User: The target is a DinB-like domain-containing protein from Bacillales, possibly just one domain of it.
Target sequence: MNTKEILLLQLSACHTQNTWFVSLINSINGLTEEQAIWKPNETTNSIVEITNHLIYYNQRFLNRFKDIKNAKVTENNTFRSVEGRNWDATVKQINEIMSEWNKAVKEADEKKLDNWASEIAHLTIHTTYHTGQILYIRKLQGSWNSEEGVRG
Starting minibinder: QKTLKEKLLEEFEKIAKDLKKDEDFKELSDDEKKKIMSTLAYYLEKALEAKEQGNTAGEMYYLEKMSDYAENNIEDVKIADRIFNLRFILR

In silico complex, binder last:
């Protein structure tokens, strides 16, 4: 298995394909706006806030990978809500970013992927870490269907 | 022959010189200029310390802190991109 194949495995597992852990798209599927903004307590980020954080890092690295300018961001809290973006738009945006990552890795040459392997691998670890938090919040609020999960 | 660390520090010095000539940067107060330069240098120092210890995760962490700071505090996109690209000198 070469670098490209390993990175595509990680992108698929963290985004769309359940393996022995739940992927991001399956963790957020079926959530309403009310469920996405719900917080277990005042110190815990909501699912939408966690998803905004994932958008921030996955988009900024994707832009750098594609030589696209990143917008200047003055807000220090990467979990904070983005003005004018509701839950449906947030889901659409993270799915588009992660789908574009898959396309970008498929199309990149092997030398570029060897140079970027650590960054891309880290992004998939980071996405999976936060997907675990999303599942835990859904279990606390009662919105997780165990039949969409994995036996472990 | 120059080490990878020496090559990286030379590139950072070139970036610092170009930043000092940048029109938007020149309009900042002396305190703001000093804060930007010291913050970039601090993150780079921490990344290089992590690399010397074999701490790849720490190296990546501080390089991202440096790059994120640069993108949000430096107006010249090309300078911010050069800061991100410092990591490839180490590879």
């Amino acid at each position: 298995m070469n670098t490209k194949e390993i990175l595509l495995l990680q992108l698929s597992a963290c985004h769309t394909q359940n393996t022995w852990f739940v992927s991001l798209i399956n963790s957020i599927n079926g959530l309403t706006e009310e469920q996405a903004i719900w917080k277990p307590n005042e110190t815990t980020n909501s699912i939408v806030e966690i998803t905004n954080h994932l958008i921030y890092y996955n988009q900024r690295f994707l832009n750098r990978f594609k030589d696209i300018k990143n917008a200047k961001v003055t807000e220090n809290n990467t979990f904070r809500s983005v003005e004018g973006r509701n839950w449906d738009a947030t889901v659409k945006q993270i799915n588009e970013i992660m789908s574009e990552w898959n396309k970008a890795v498929k199309e990149a040459d092997e030398k570029k992927l060897d140079n970027w392997a650590s960054e891309i691998a880290h992004l998939t670890i980071h996405t999976t870490y936060h997907t675990g938090q999303i599942l835990y919040i859904r279990k606390l609020q009662g919105s997780w269907n165990s039949e969409e999960g994995v036996r472990g | 022959q120059k080490t990878l660390k020496e090559k990286l520090l030379e590139e950072f010095e070139k970036i610092a010189k170009d930043l000092k000539k940048d029109e938007d940067f020149k309009e900042l107060s002396d305190d703001e200029k000093k804060k930007i330069m010291s913050t970039l240098a601090y993150y780079l120092e921490k990344a290089l310390e992590a690399k010397e210890q074999g701490n790849t995760a720490g190296e990546m962490y501080y390089l991202e802190k440096m790059s994120d700071y640069a993108e949000n505090n430096i107006e010249d996109v090309k300078i911010a991109d050069r800061i991100f690209n410092l990591r490839f000198i180490l590879r």
How does this design sit on the target?

Reply: It binds through its fourth and fifth helices and nearby loops, in the model. All structures and outcomes here are computed, not measured. Binder E64, D68 and E71 pair with target R60 or R64, while binder N72, E75 and V77 meet the target loop around K72. Binder F84 and F88 rest on target W116 and its neighbours, R87 and R91 pair with target E119, and M60 lies against target S118 and H122.

User: In what direction, if any, would D30K move predicted binding?

Reply: Neither way; it stays about level. Binder position 30, in the third helix, makes no steady target contact as aspartate or lysine, which probably explains why reversing its charge matters little. The starting design remains the baseline.

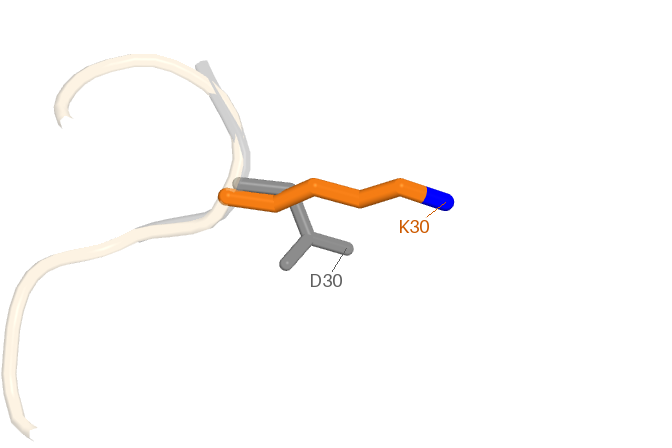
D30K, with the old side chain gray and the new one orange; target residues, blue in these close-ups, are too distant to appear. The close-ups each come from a single predicted structure, whose polar contacts are dashed; the description keeps to bonds found in a majority of the models.

User: Is the N72L variant predicted to bind more strongly or more weakly?

Reply: Much more strongly. Binder N72, in the fourth helix, hydrogen-bonds to target Y56, R60 and the V73 backbone, and touches V73. Leucine gives up those bonds, lies against target V73 and N76, and makes a backbone hydrogen bond to target K72. Binder E71 also gains contact with V73. A nonpolar side chain may seat this loop better, without the cost of stripping water from an amide. N72L becomes the baseline.

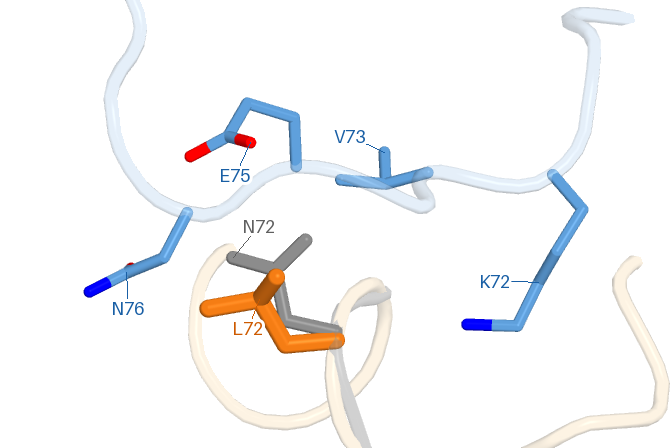
N72L near target K72, V73, E75 and N76, with the old binder overlaid on the new pose.

User: Do the predictions make F88L deleterious to binding?

Reply: Yes, severely. Binder F88, in the fifth helix, rests against target N115 and W116, which leucine only grazes. The broad aromatic ring seems to cover this surface as a smaller side chain cannot. Binder E71 gains a hydrogen bond to target Y56, but F88 stays.

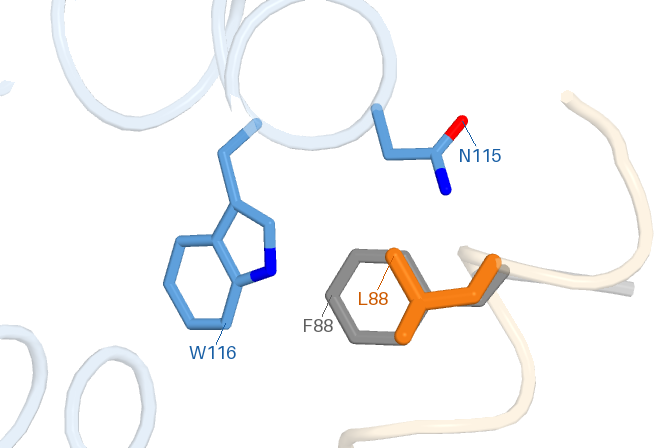
F88L beside target N115 and W116.

User: Does F88L/L90F make this a weaker binder in the model?

Reply: Yes, far weaker. Binder L88 touches target N115 but misses W116, and binder E64 loses target F61. Position 90 has no steady target contact with either residue, so a ring there apparently cannot replace the one at 88. Neither mutation is kept.

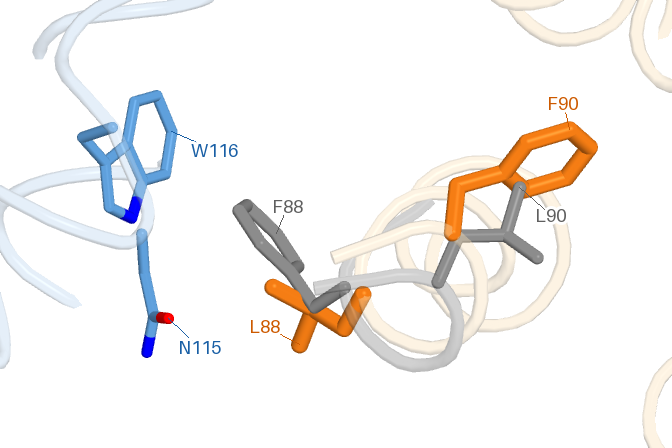
F88L/L90F with target N115 and W116.

User: Which way, if any, would R87H move predicted binding?

Reply: Sharply downward. Binder R87, in the fifth helix, forms a salt bridge with target E119. Histidine is shorter and mostly uncharged, so it plausibly cannot sustain that pairing. The variant has no reliable pose, however, leaving its contacts unknown. R87 stays.

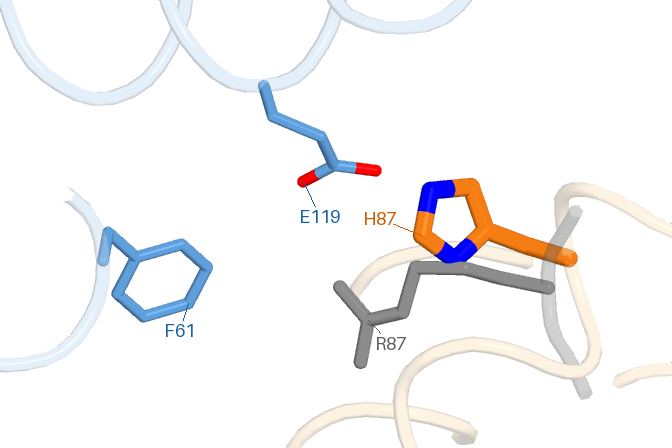
R87H near target F61 and E119.

User: Stronger or weaker: what is the prediction for M60R/E75I?

Reply: Much weaker. Binder M60 lies against target S118 and H122. Arginine keeps H122, hydrogen-bonds to S118 and pairs with target E119. In the binder's loop, I75 rests on target K72, which E75 now only brushes. Elsewhere, binder E64 loses target F61, and binder E71 trades target V73 for Y56. The new contacts may come at the expense of the overall fit, though neither mutation can be blamed individually. Both are dropped.

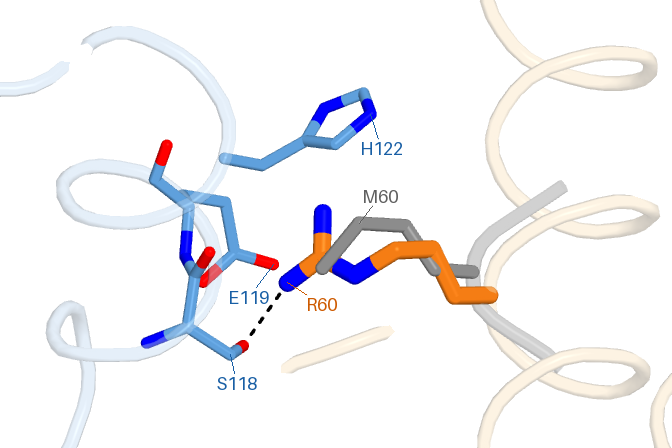
M60R with target S118, E119 and H122.

User: Is V77E/R91M expected to harm binding?

Reply: Yes, greatly. Binder V77, in the fifth helix, sits against target K69 and K72, whereas glutamate scarcely reaches K69 despite its complementary charge. At the binder's tail, M91 touches target N115 but lacks arginine's hydrogen bond to that backbone and its salt bridge with target E119. Binder L72 also loses its bond to target K72. Either mutation could be responsible, and the baseline stands.

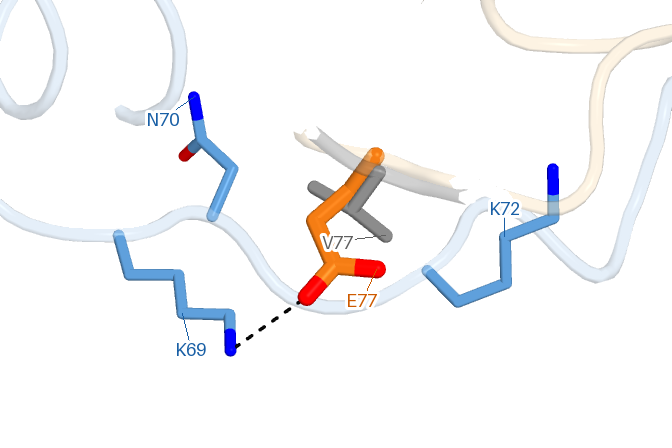
V77E near target K69, N70 and K72.

User: Does E71D/E75A weaken predicted binding?

Reply: No, it strengthens it. Binder D71, in the fourth helix, keeps glutamate's salt bridges with target R60 and R64 and its backbone bond to target K72, while letting go of target V73. Binder position 75 only skims K72 before and after, and binder I74 gains a backbone bond to it. The shorter acid may let the backbones settle together, but this variant cannot divide the credit. Both mutations join N72L in the baseline.

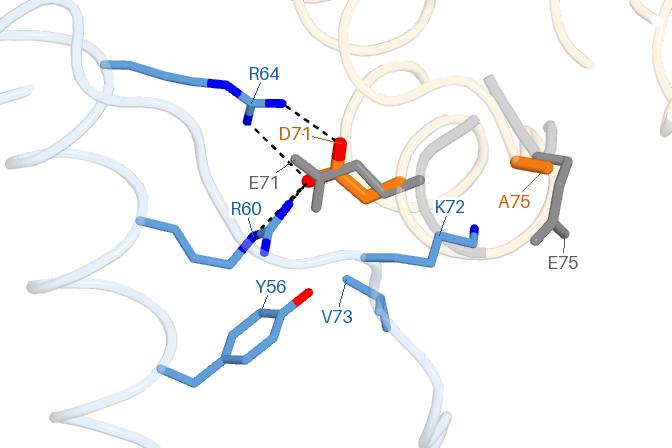
E71D/E75A with target Y56, R60, R64, K72 and V73.

User: Where, if anywhere, does E64L/F88I move predicted binding?

Reply: Far downward. Binder E64 has no steady contact in this baseline, and leucine there reaches target F61 and H122. But I88 loses target N115 and W116, and binder residues 71, 72 and 74 lose their backbone bonds to target K72. New contacts from binder S67 and R87 do not make up the difference. The result fits a need for F88, with E64L's own effect unresolved. Neither is kept.

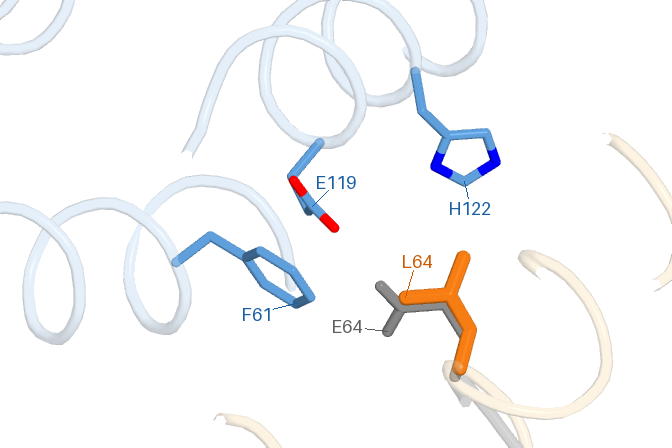
E64L near target F61, E119 and H122.

User: Should E64W/F84E bind more strongly or more weakly, according to the model?

Reply: Much more weakly, and no trustworthy pose emerges. Binder F84, in the fifth helix, normally nestles against target F61, R64 and W116. Glutamate would put a charge into that largely aromatic pocket, while tryptophan adds bulk at binder position 64. Either might disrupt the fit, so the baseline is unchanged.

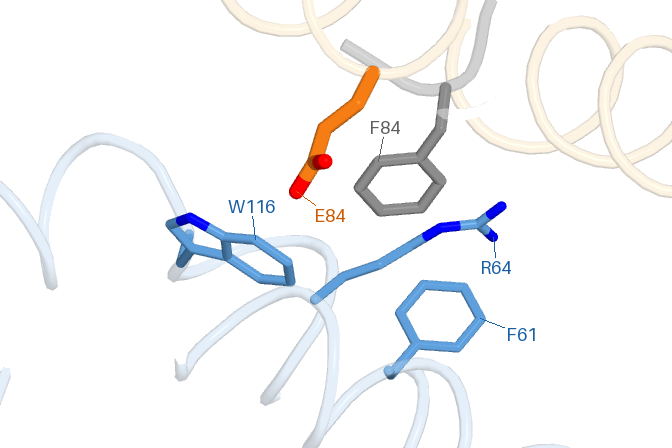
F84E with target F61, R64 and W116, the variant overlaid on the earlier design's pose.

User: Is E13N/R91K deleterious to predicted binding?

Reply: No, it is about neutral. Binder position 13, in the first helix, has no steady target contact either way. K91 preserves the salt bridge with target E119 and the contact with N115, exchanging a hydrogen bond to the N115 backbone for one to target S118. Positive charge may matter more here than arginine's exact shape. The baseline keeps E13 and R91.

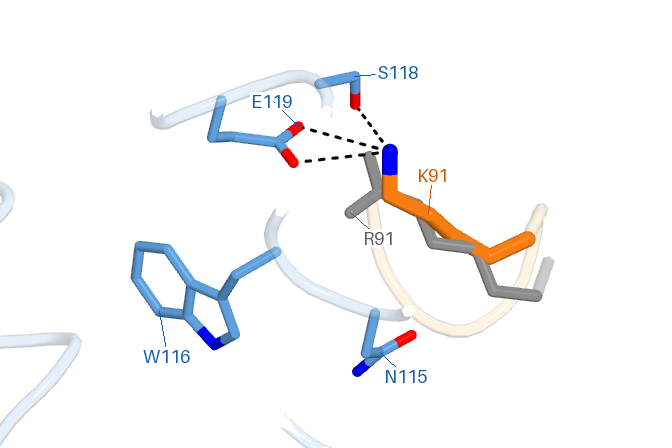
R91K with target N115, W116, S118 and E119.

User: Does D71E make the modelled binding weaker?

Reply: Yes, much weaker. Binder E71 still pairs with target R60 and R64, and adds contacts with target Y56 and V73. Yet it and binder L72 both lose their backbone bonds to target K72. With A75 unchanged, this isolates a preference for aspartate in this baseline, perhaps because the longer acid holds the arginines at a spacing less suited to the loop. D71 stays.

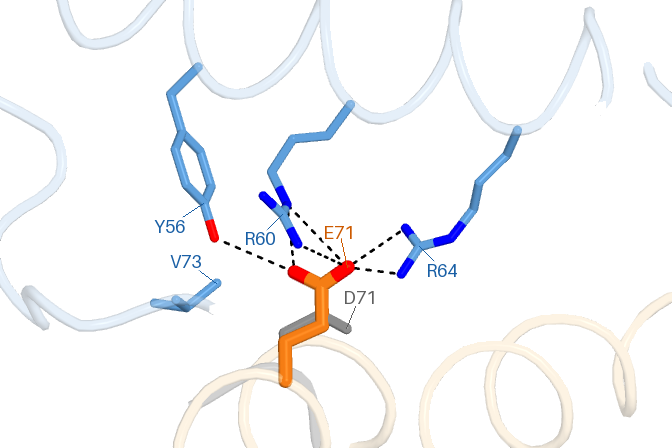
D71E with target Y56, R60, R64 and V73.

User: In what direction, if any, would L72N/F88L shift predicted binding?

Reply: Steeply downward, and the pose moves. Binder N72 regains its hydrogen bonds to target Y56, R60 and V73, but the backbone bonds from binder 71 and 72 to target K72 disappear. Binder D68 swings from target Y57 to Y56 and R60, and L88 touches target N115 without W116. Earlier single mutations favor both L72 and F88, so both changes probably contribute. Neither is adopted.

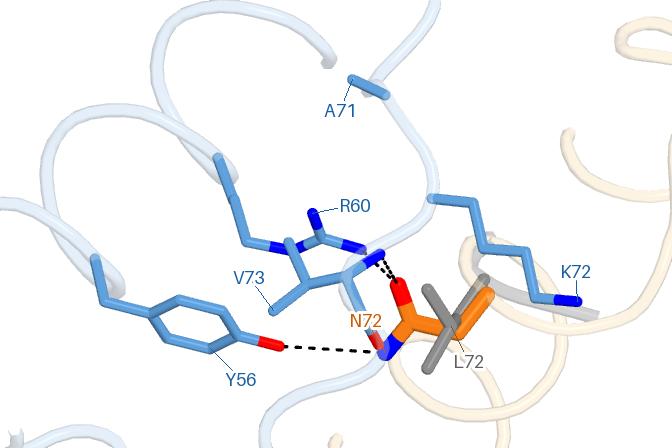
L72N near target Y56, R60, A71, K72 and V73, with the old binder overlaid on the new pose.

User: Which word fits the predicted binding of D71E/D81T, stronger or weaker?

Reply: Weaker, by a wide margin. Binder E71 again holds the target arginines but loses its backbone bond to target K72. In the fifth helix, neutral T81 gives up aspartate's salt bridge with target R64. Binder R91 gains a bond to target S118. Since D71E alone is already costly, D81T's share is unclear. The baseline stands.

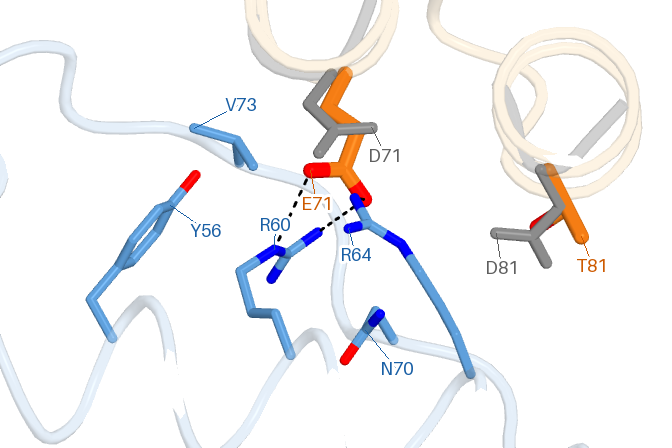
D71E/D81T with target Y56, R60, R64, N70 and V73.

User: On the current baseline, is F88L predicted to be harmful?

Reply: Yes, strongly. Leucine again hardly reaches target N115 and W116. Although binder R91 gains a bond to target S118, binder residues 71, 72 and 74 lose their backbone bonds to target K72. This suggests the ring helps steady the whole interface. F88 stays.

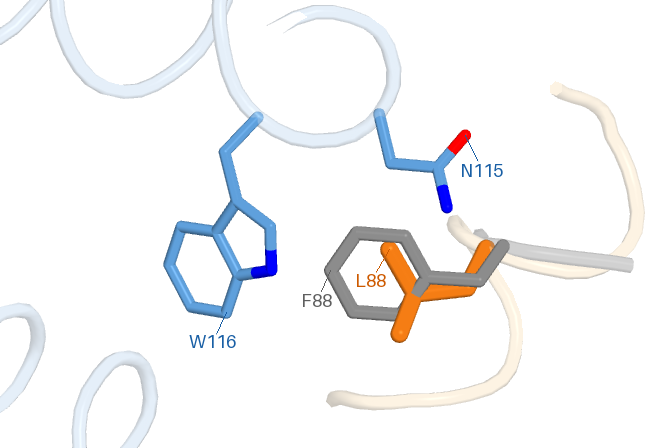
F88L against target N115 and W116.

User: Which design is best overall?

Reply: E71D/N72L/E75A, which has a confidently modelled interface and is predicted to bind far better than the start.
Final sequence: QKTLKEKLLEEFEKIAKDLKKDEDFKELSDDEKKKIMSTLAYYLEKALEAKEQGNTAGEMYYLEKMSDYADLNIADVKIADRIFNLRFILR

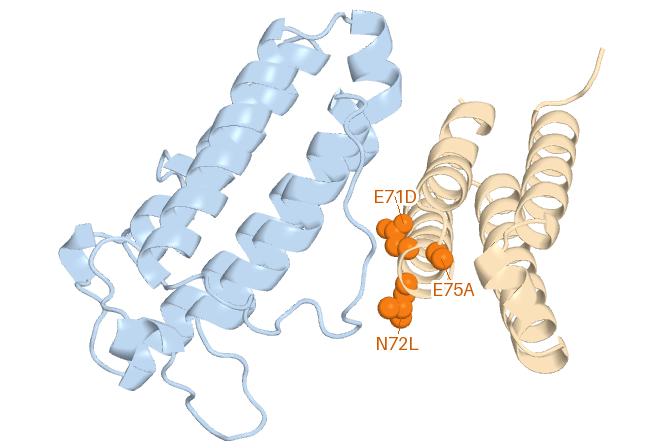
The final complex, with the target pale blue, the binder pale orange and the side chains changed from the start as orange spheres.

User: What does this target want from a binder?

Reply: The predictions favor an aromatic ring at binder position 88 against target N115 and W116, and probably another at 84 among target F61, R64 and W116. They favor positive side chains facing target E119: arginine at binder 87, and arginine or lysine at 91.

Along the target's loop, they favor leucine at binder 72 and a short acid at 71, which pairs with target R60 and R64 while the binder backbone bonds to target K72. Binder M60, D68, V77 and D81 supply further contacts, though their individual importance is untested.

The changes to avoid, on these predictions, are smaller aliphatic residues at 88, histidine at 87, asparagine at 72 and glutamate at 71 alongside A75. Extra side-chain contacts are no guarantee of better predicted binding, especially when the backbone pairing with target K72 is lost.